Q: A tryptophan sits among the helices of this site, on a DUF86 domain-containing protein from Myxococcota. How does the 83-residue minibinder meet it?

Target: MVDREVFARRLARLEELLTSLRELASVERETFLADRALQAQAERWLHLAAECALDLASHLIADKGWQTPVTYREAFRTLEQRGVLPPDLAKKMEGWAGLRNVLVHMYLDVDHATIHEILRNDLDELEAFARAVAGAT

Starting binder: SELEELREELREIEERLSKIKSSEEARELRRKLERLIERVKENGFGHDLVLILQQLAKAAKDADNPEKVEKAKQVVRNWIALQ

Folding the sequences together gives this model.
């Protein structure tokens, strides 16, 4: 049985990370590209936000008694198959699992212009995910 | 499947990266990677693949740096293993 308070705290943490990430998204592109501290902060917060989403998906699957997925990508496919996520959002969330793997496990010199584009364009995907999993509990 | 085609294409790119002997070969590989990046963005593939392809393109630009080439190869292998 999954602890409701743990789930709620992780949802609140994702929302706090999204607030912080939107503040970084407001930074102009050239300022972001010139500032290694902002770049490192964005990378840290993006991977933590993706990690929160993975943890929330896992908790919801366990709470519902659904089959435990083998991979993080399978977790989001399970939520799609069960009607929690629409297909387009589930595919986007698989991309967030991949981004987390790049930022945490793969040793990269990442392109910071692409990181800034993610901040500007893709945070609504995490917000939509948060709403979907909150509504399923 | 598109994913299996991408895996095969990434392995081929990794091999070409290891074998660059001239600036012309480096430019040809970079152009291929730039086209693949645009395909990936247009088809809604994940954020990770764009970053990985960009890392490969940087390694092709610096193909005479063995550390950068080996790091780029590790990234490809890790991505393939996680799919």
């Amino acid at each position: 049985m999954v602890d409701r308070e743990v789930f709620a705290r992780r949802l609140a943490r994702l929302e706090e990370l999204l607030t912080s990430l939107r503040e970084l998204a407001s930074v102009e592109r050239e300022t972001f590209l010139a500032d290694r501290a902002l770049q490192a902060q964005a990378e840290r917060w993006l991977h933590l936000a993706a990690e929160c989403a993975l943890d929330l998906a896992s908790h919801l699957i366990a709470d519902k008694g659904w089959q435990t997925p083998v991979t993080y990508r399978e977790a989001f496919r399970t939520l799609e198959q069960r009607g929690v996520l629409p297909p387009d959002l589930a595919k986007k969330m698989e991309g967030w699992a991949g981004l987390r793997n790049v930022l945490v496990h793969m040793y990269l010199d990442v392109d910071h212009a692409t990181i800034h584009e993610i901040l500007r364009n893709d945070l609504d995907e995490l917000e939509a995910f948060a709403r979907a999993v909150a509504g399923a509990t | 499947s598109e994913l299996e085609e991408l895996r095969e294409e990434l392995r081929e790119i990794e091999e070409r990266l290891s074998k660059i002997k001239s600036s012309e070969e480096a430019r040809e590989l970079r152009r291929k990677l730039e086209r693949l990046i645009e395909r990936v963005k247009e088809n809604g593939f994940g954020h990770d693949l764009v970053l990985i392809l960009q890392q490969l393109a940087k390694a092709a630009k610096d193909a005479d740096n063995p550390e950068k080439v080996e790091k780029a190869k590790q990234v490809v292998r890790n991505w393939i293993a996680l799919q």

A: The binder's third helix lies against target Trp96, Leu99, Val102 and Ile118, and its fourth helix adds contacts alongside. All structures and outcomes here are computed predictions, with no experiment to confirm them.

Q: What does asparagine in place of binder Asp48 do? The aspartate forms a salt bridge with target Arg73 and rests against Gly98.

A: It is predicted to diminish binding, so the starting design remains the current lead. The variant has no reliable pose to inspect, but losing the charge that pairs with the arginine is a plausible cause.

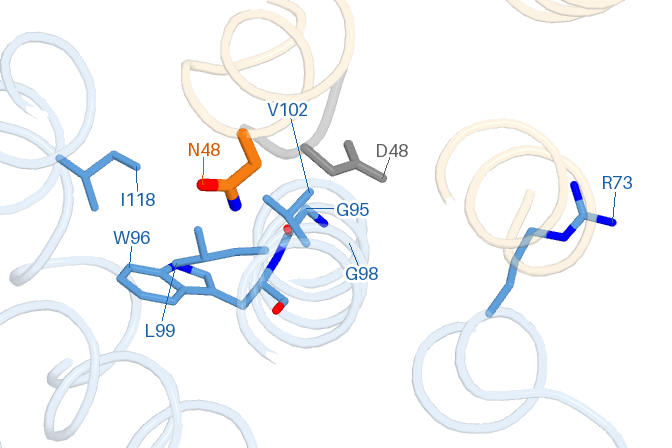
Asparagine (orange) in place of binder Asp48 (gray), with target residues including Arg73 and Gly98 in blue. Only one of the repeated predictions is pictured each time, with dashes for its possible hydrogen bonds; the description keeps to bonds found in a majority of the models.

Q: The next round puts methionine in place of His47 and glutamate in place of Leu82. The histidine touches target Trp96, Leu99 and Ile118 and hydrogen-bonds to Asp122, while the leucine touches target Asn101. What happens?

A: Computed binding goes up sharply, and both mutations are carried forward. Met47 keeps the same neighbors without the hydrogen bond, and Glu82 forms a salt bridge with target Arg73 and a hydrogen bond to Asn101. Elsewhere, binder Lys41 pairs with target Glu117, while contacts with target Leu108 and a hydrogen bond to Thr114 disappear. Both new side chains seem to suit their surroundings, but neither can be credited alone.

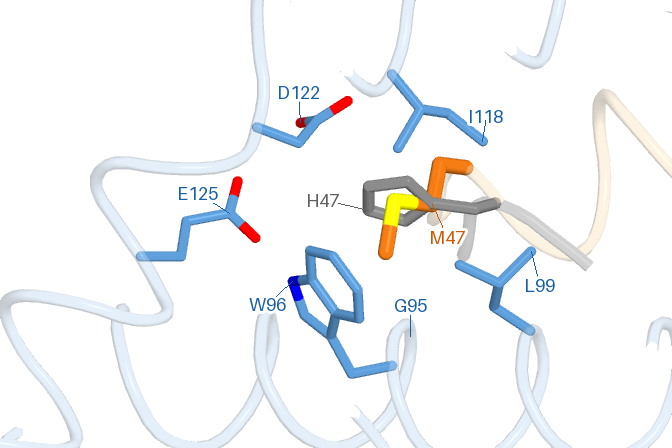
Methionine in place of His47, with target Trp96, Leu99, Ile118 and Asp122.

Q: And valine in place of Ala72, a fourth-helix residue with no lasting target contact?

A: That is expected to help, and it joins the current lead. The valine only grazes target Met106, too little to explain the gain.

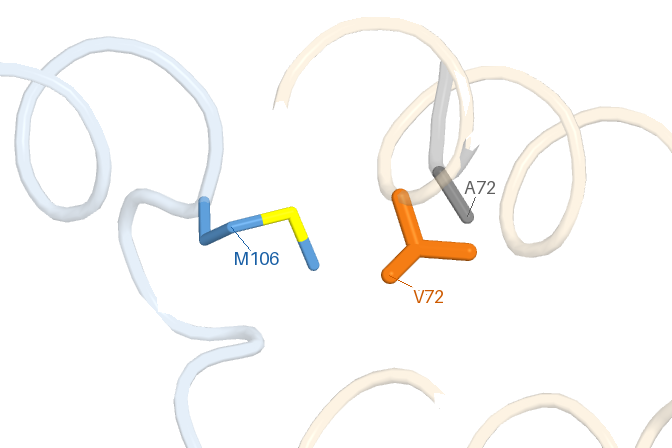
Valine in place of Ala72, with target Met106.

Q: What about valine in place of Met47, which now lies against target Gly95, Trp96, Leu99, Ile118 and Asp122?

A: It comes out far ahead in the prediction and is kept. Valine retains all those neighbors except Gly95. Binder Asn43 and Phe45 gain backbone hydrogen bonds to target Lys91 and Lys92 respectively, and Phe45 also settles against Lys91, though binder Gln54 leaves target Asp111. The shorter side chain probably lets the adjoining loop draw closer.

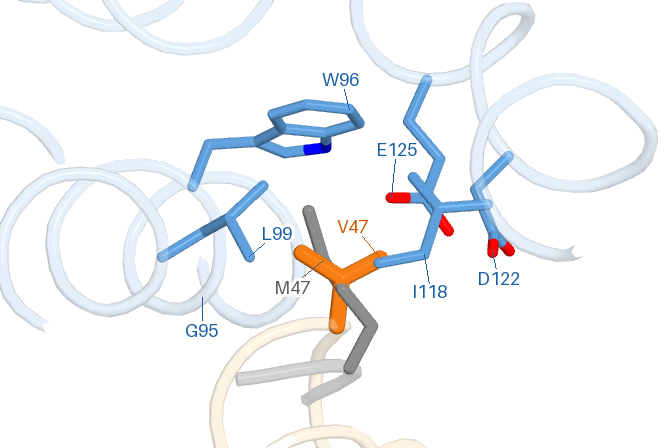
Valine in place of Met47, with target Gly95, Trp96, Leu99 and Ile118.

Q: Suppose glutamate goes in place of both Leu51 and Val75. The leucine, on the third helix, touches target Val102, Val110 and Thr114; the valine, on the fourth, touches target Val102, His105 and Met106.

A: The pair is expected to reduce affinity greatly and is dropped. No dependable pose emerges. Burying charges against a largely hydrophobic surface is likely costly, though either mutation could be responsible.

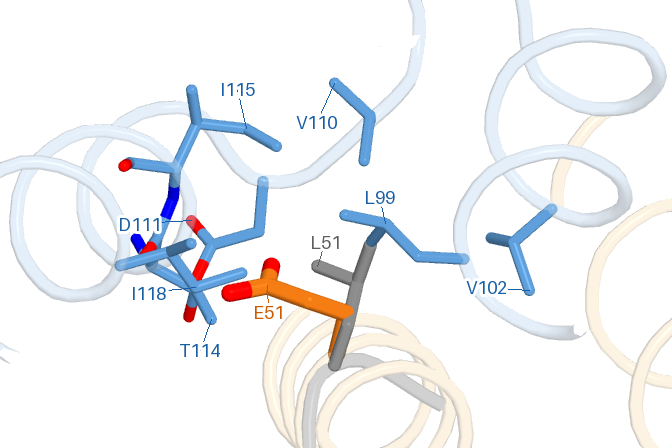
Glutamate in place of Leu51, overlaid on the earlier design's pose, with target Val102, Val110 and Thr114.

Q: Binder Lys58, on the third helix, leans on target Asp111. How does isoleucine fare in its place?

A: Computed binding holds about level, and the current lead stands. Isoleucine touches the same aspartate, which suggests the contact does not depend on charge.

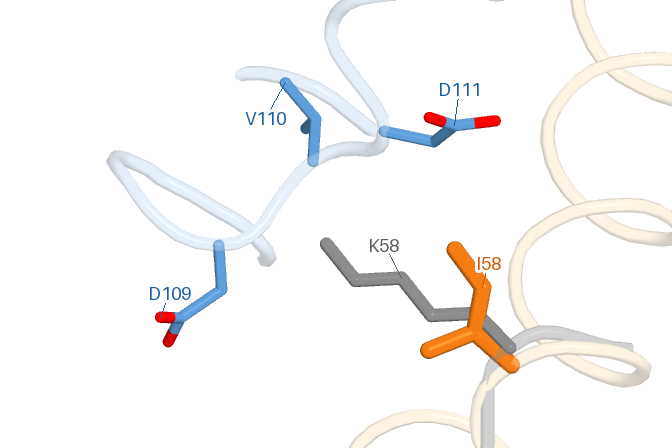
Isoleucine in place of Lys58, with target Asp109, Val110 and Asp111.

Q: What of aspartate in place of Glu82, which has the salt bridge to target Arg73 and the hydrogen bond to Asn101?

A: The prediction is roughly a tie, so glutamate stays. The shorter aspartate scarcely reaches either partner, so those bonds may contribute little in this design.

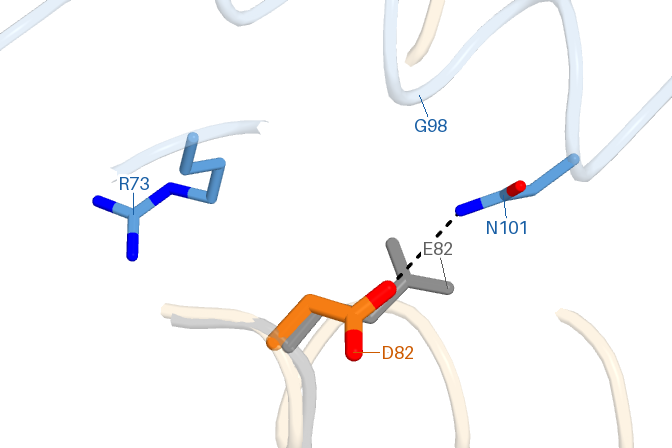
Aspartate in place of Glu82, with target Arg73 and Asn101.

Q: And lysine in place of Glu2, on the first helix, with no consistent target contact?

A: Expected affinity is about the same, and the mutation is set aside. Lysine finds no steady partner either, presumably why reversing the charge matters so little.

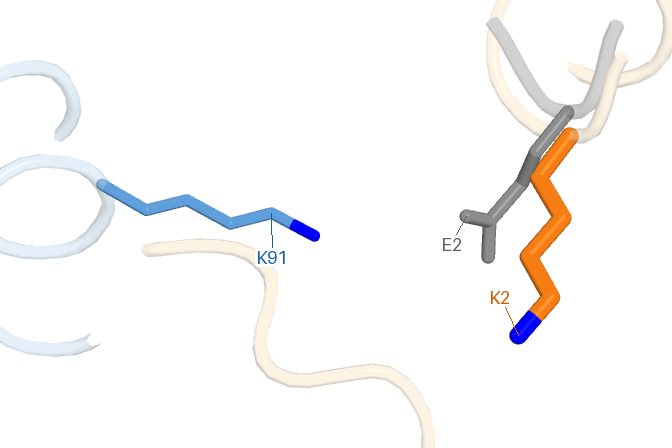
Lysine in place of Glu2, with target Lys91.

Q: This round has glutamine in place of Asn43 and isoleucine in place of Lys71. The asparagine, on the second helix, has its backbone bond to target Lys91; the lysine, on the fourth, touches target Met106 and forms a salt bridge with Asp109. What is the result?

A: Together they leave predicted binding essentially unchanged, and neither is adopted. The backbone bond and the Met106 contact survive, the salt bridge goes, and binder Gln55 now also meets target Met106. The bridge may be dispensable, or the new packing may offset its loss.

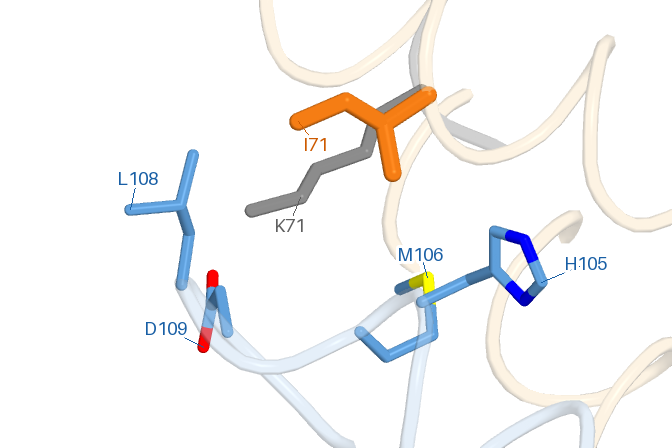
Isoleucine in place of Lys71, with target Met106 and Asp109.

Q: Next come leucine in place of Phe45 and asparagine in place of Glu82. The phenylalanine, in a loop, engages target Lys91 and Lys92, and the glutamate holds target Arg73 and Asn101. How do they do?

A: This variant comes out behind in the prediction and is discarded. Leu45 merely brushes target Lys91, and Asn82 hardly reaches target Arg73. Both backbone bonds to the target lysines vanish, although binder Lys41 gains a salt bridge to target Glu117. A loosened loop is a reasonable suspect, since aspartate is tolerated at binder position 82, but this round cannot separate the two mutations.

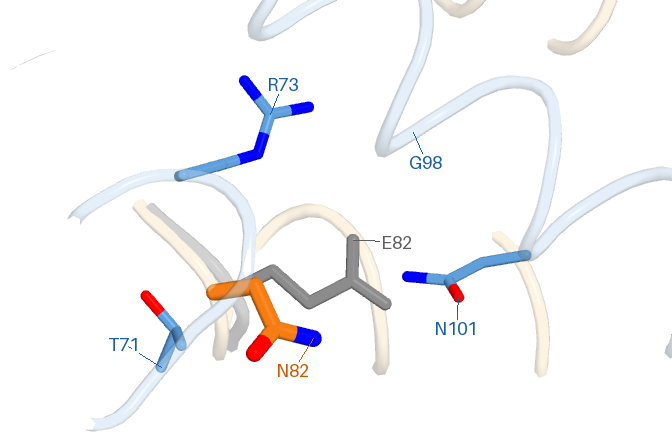
Asparagine in place of Glu82, with target Arg73 and Asn101.

Q: What does glutamate in place of Asp48 bring? The aspartate now pairs with target Arg73 and lies against Gly95, Gly98 and Leu99.

A: Computed binding hardly moves, so aspartate remains. Glutamate keeps the salt bridge and both glycine contacts but leaves target Leu99, and binder Glu82 loses its hydrogen bond to target Asn101. Taken with the earlier asparagine, this suggests that charge matters more here than length.

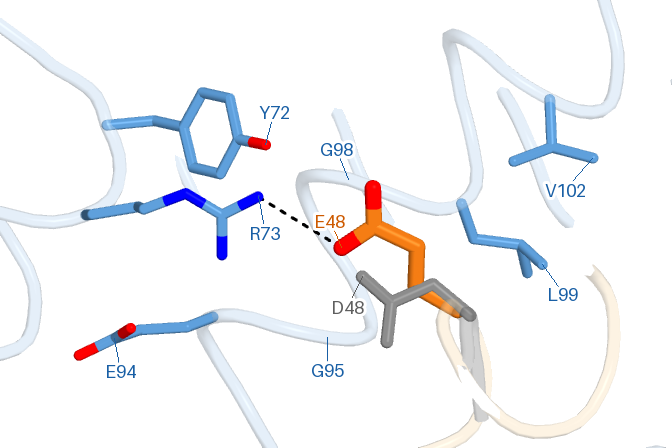
Glutamate in place of Asp48, with target Arg73, Gly95 and Gly98.

Q: How about arginine in place of Val47, which sits among target Trp96, Leu99, Ile118 and Asp122?

A: It is expected to hurt badly, and valine stays. Arginine forms salt bridges with target Glu117 and Asp122 and still touches Ile118, but gives up Trp96 and Leu99. Binder Gln54 gains contacts, while Asn43 and Phase45 lose their hold on the target lysines. The new charge pairs apparently cannot repay the lost packing and backbone bonds.

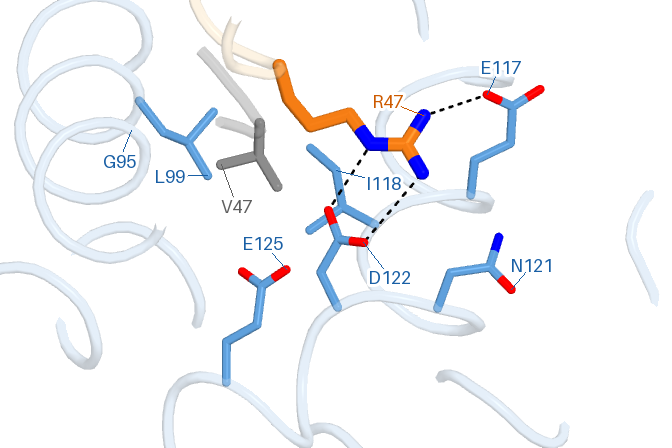
Arginine in place of Val47, with target Glu117, Ile118 and Asp122.

Q: And arginine in place of Lys58, the residue resting on target Asp111?

A: No real change in affinity is predicted, and lysine is retained. Arginine only skims that aspartate, while binder Gln54 picks up contact with it. As with isoleucine, the position looks permissive.

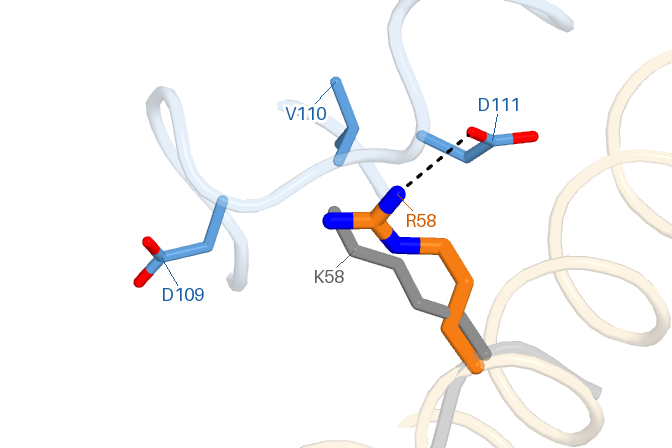
Arginine in place of Lys58, with target Asp109, Val110 and Asp111.

Q: What happens with leucine in place of Val47, in that pocket of target Trp96, Leu99, Ile118 and Asp122?

A: Computed binding goes down steeply, so the current lead is unchanged. Leucine keeps those contacts and adds target Gly95, as methionine does, yet binder Asn43 and Phe45 again part from the target lysines. Being hydrophobic seems insufficient: the extra bulk probably props the loop away.

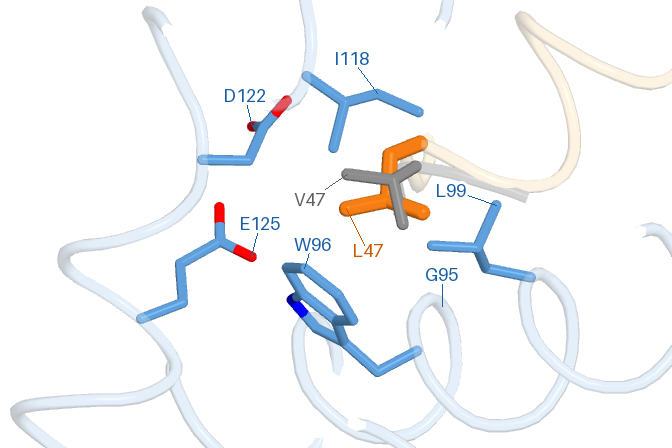
Leucine in place of Val47, with target Gly95, Trp96, Leu99 and Ile118.

Q: What about threonine in place of Glu82, the partner of target Arg73 and Asn101?

A: It comes out about even in the prediction and is not kept. Threonine trades glutamate's contacts for a backbone hydrogen bond with target Arg73, and binder Gln55 meets target Met106. Again the salt bridge from this position appears optional.

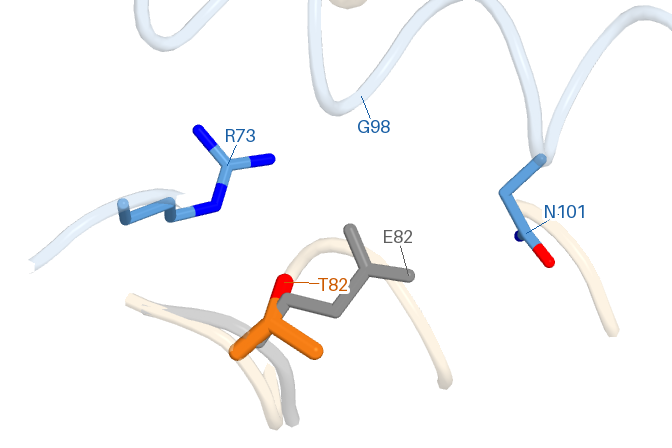
Threonine in place of Glu82, with target Arg73 and Asn101.

Q: And tyrosine in place of Phe45, which lies against target Lys91 and has a backbone bond to Lys92?

A: Predicted binding stays much the same, so phenylalanine remains. Tyrosine preserves both interactions, suggesting that either ring serves and the hydroxyl adds little.

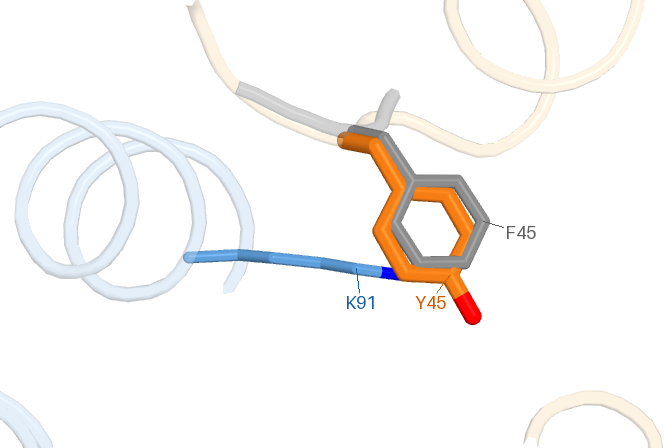
Tyrosine in place of Phe45, with target Lys91.

Q: Which design is best overall?

A: The one with valine in place of His47, valine in place of Ala72 and glutamate in place of Leu82. It is predicted to bind far better than the starting design, with a confidently modelled interface.

Final binder: SELEELREELREIEERLSKIKSSEEARELRRKLERLIERVKENGFGVDLVLILQQLAKAAKDADNPEKVEKVKQVVRNWIAEQ

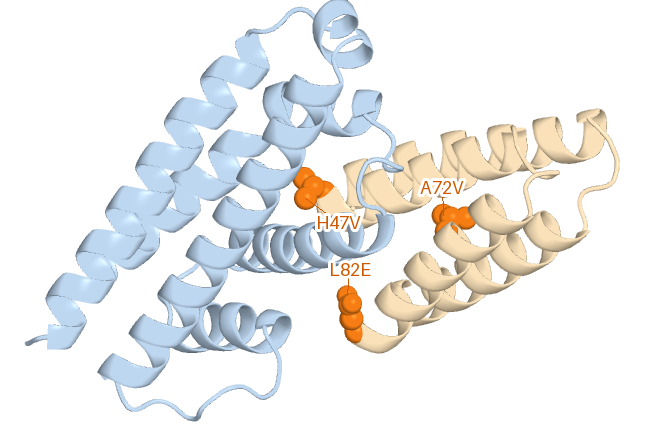
The whole final complex, with the target pale blue, the binder pale orange and side chains that differ from the start as orange spheres.

Q: So what does this target want from a binder?

A: The predictions favor a small hydrophobic side chain, valine, at binder position 47, against target Trp96, Leu99 and Ile118. It seems to let binder residues 43 and 45 make backbone bonds with target Lys91 and Lys92, and either phenylalanine or tyrosine serves at 45. They also favor an acidic residue at binder position 48, facing target Arg73, and keeping binder Leu51 and Val75 over the hydrophobic patch around target Val102.

Valine is preferred to alanine at binder position 72, for no clear structural reason, while positions 2, 58 and 82 tolerate the single mutations tried. The binder changes that the predictions argue against are larger side chains at 47, even ones that add salt bridges, a neutral amide at 48, acids at both 51 and 75, and leucine at 45 combined with asparagine at 82.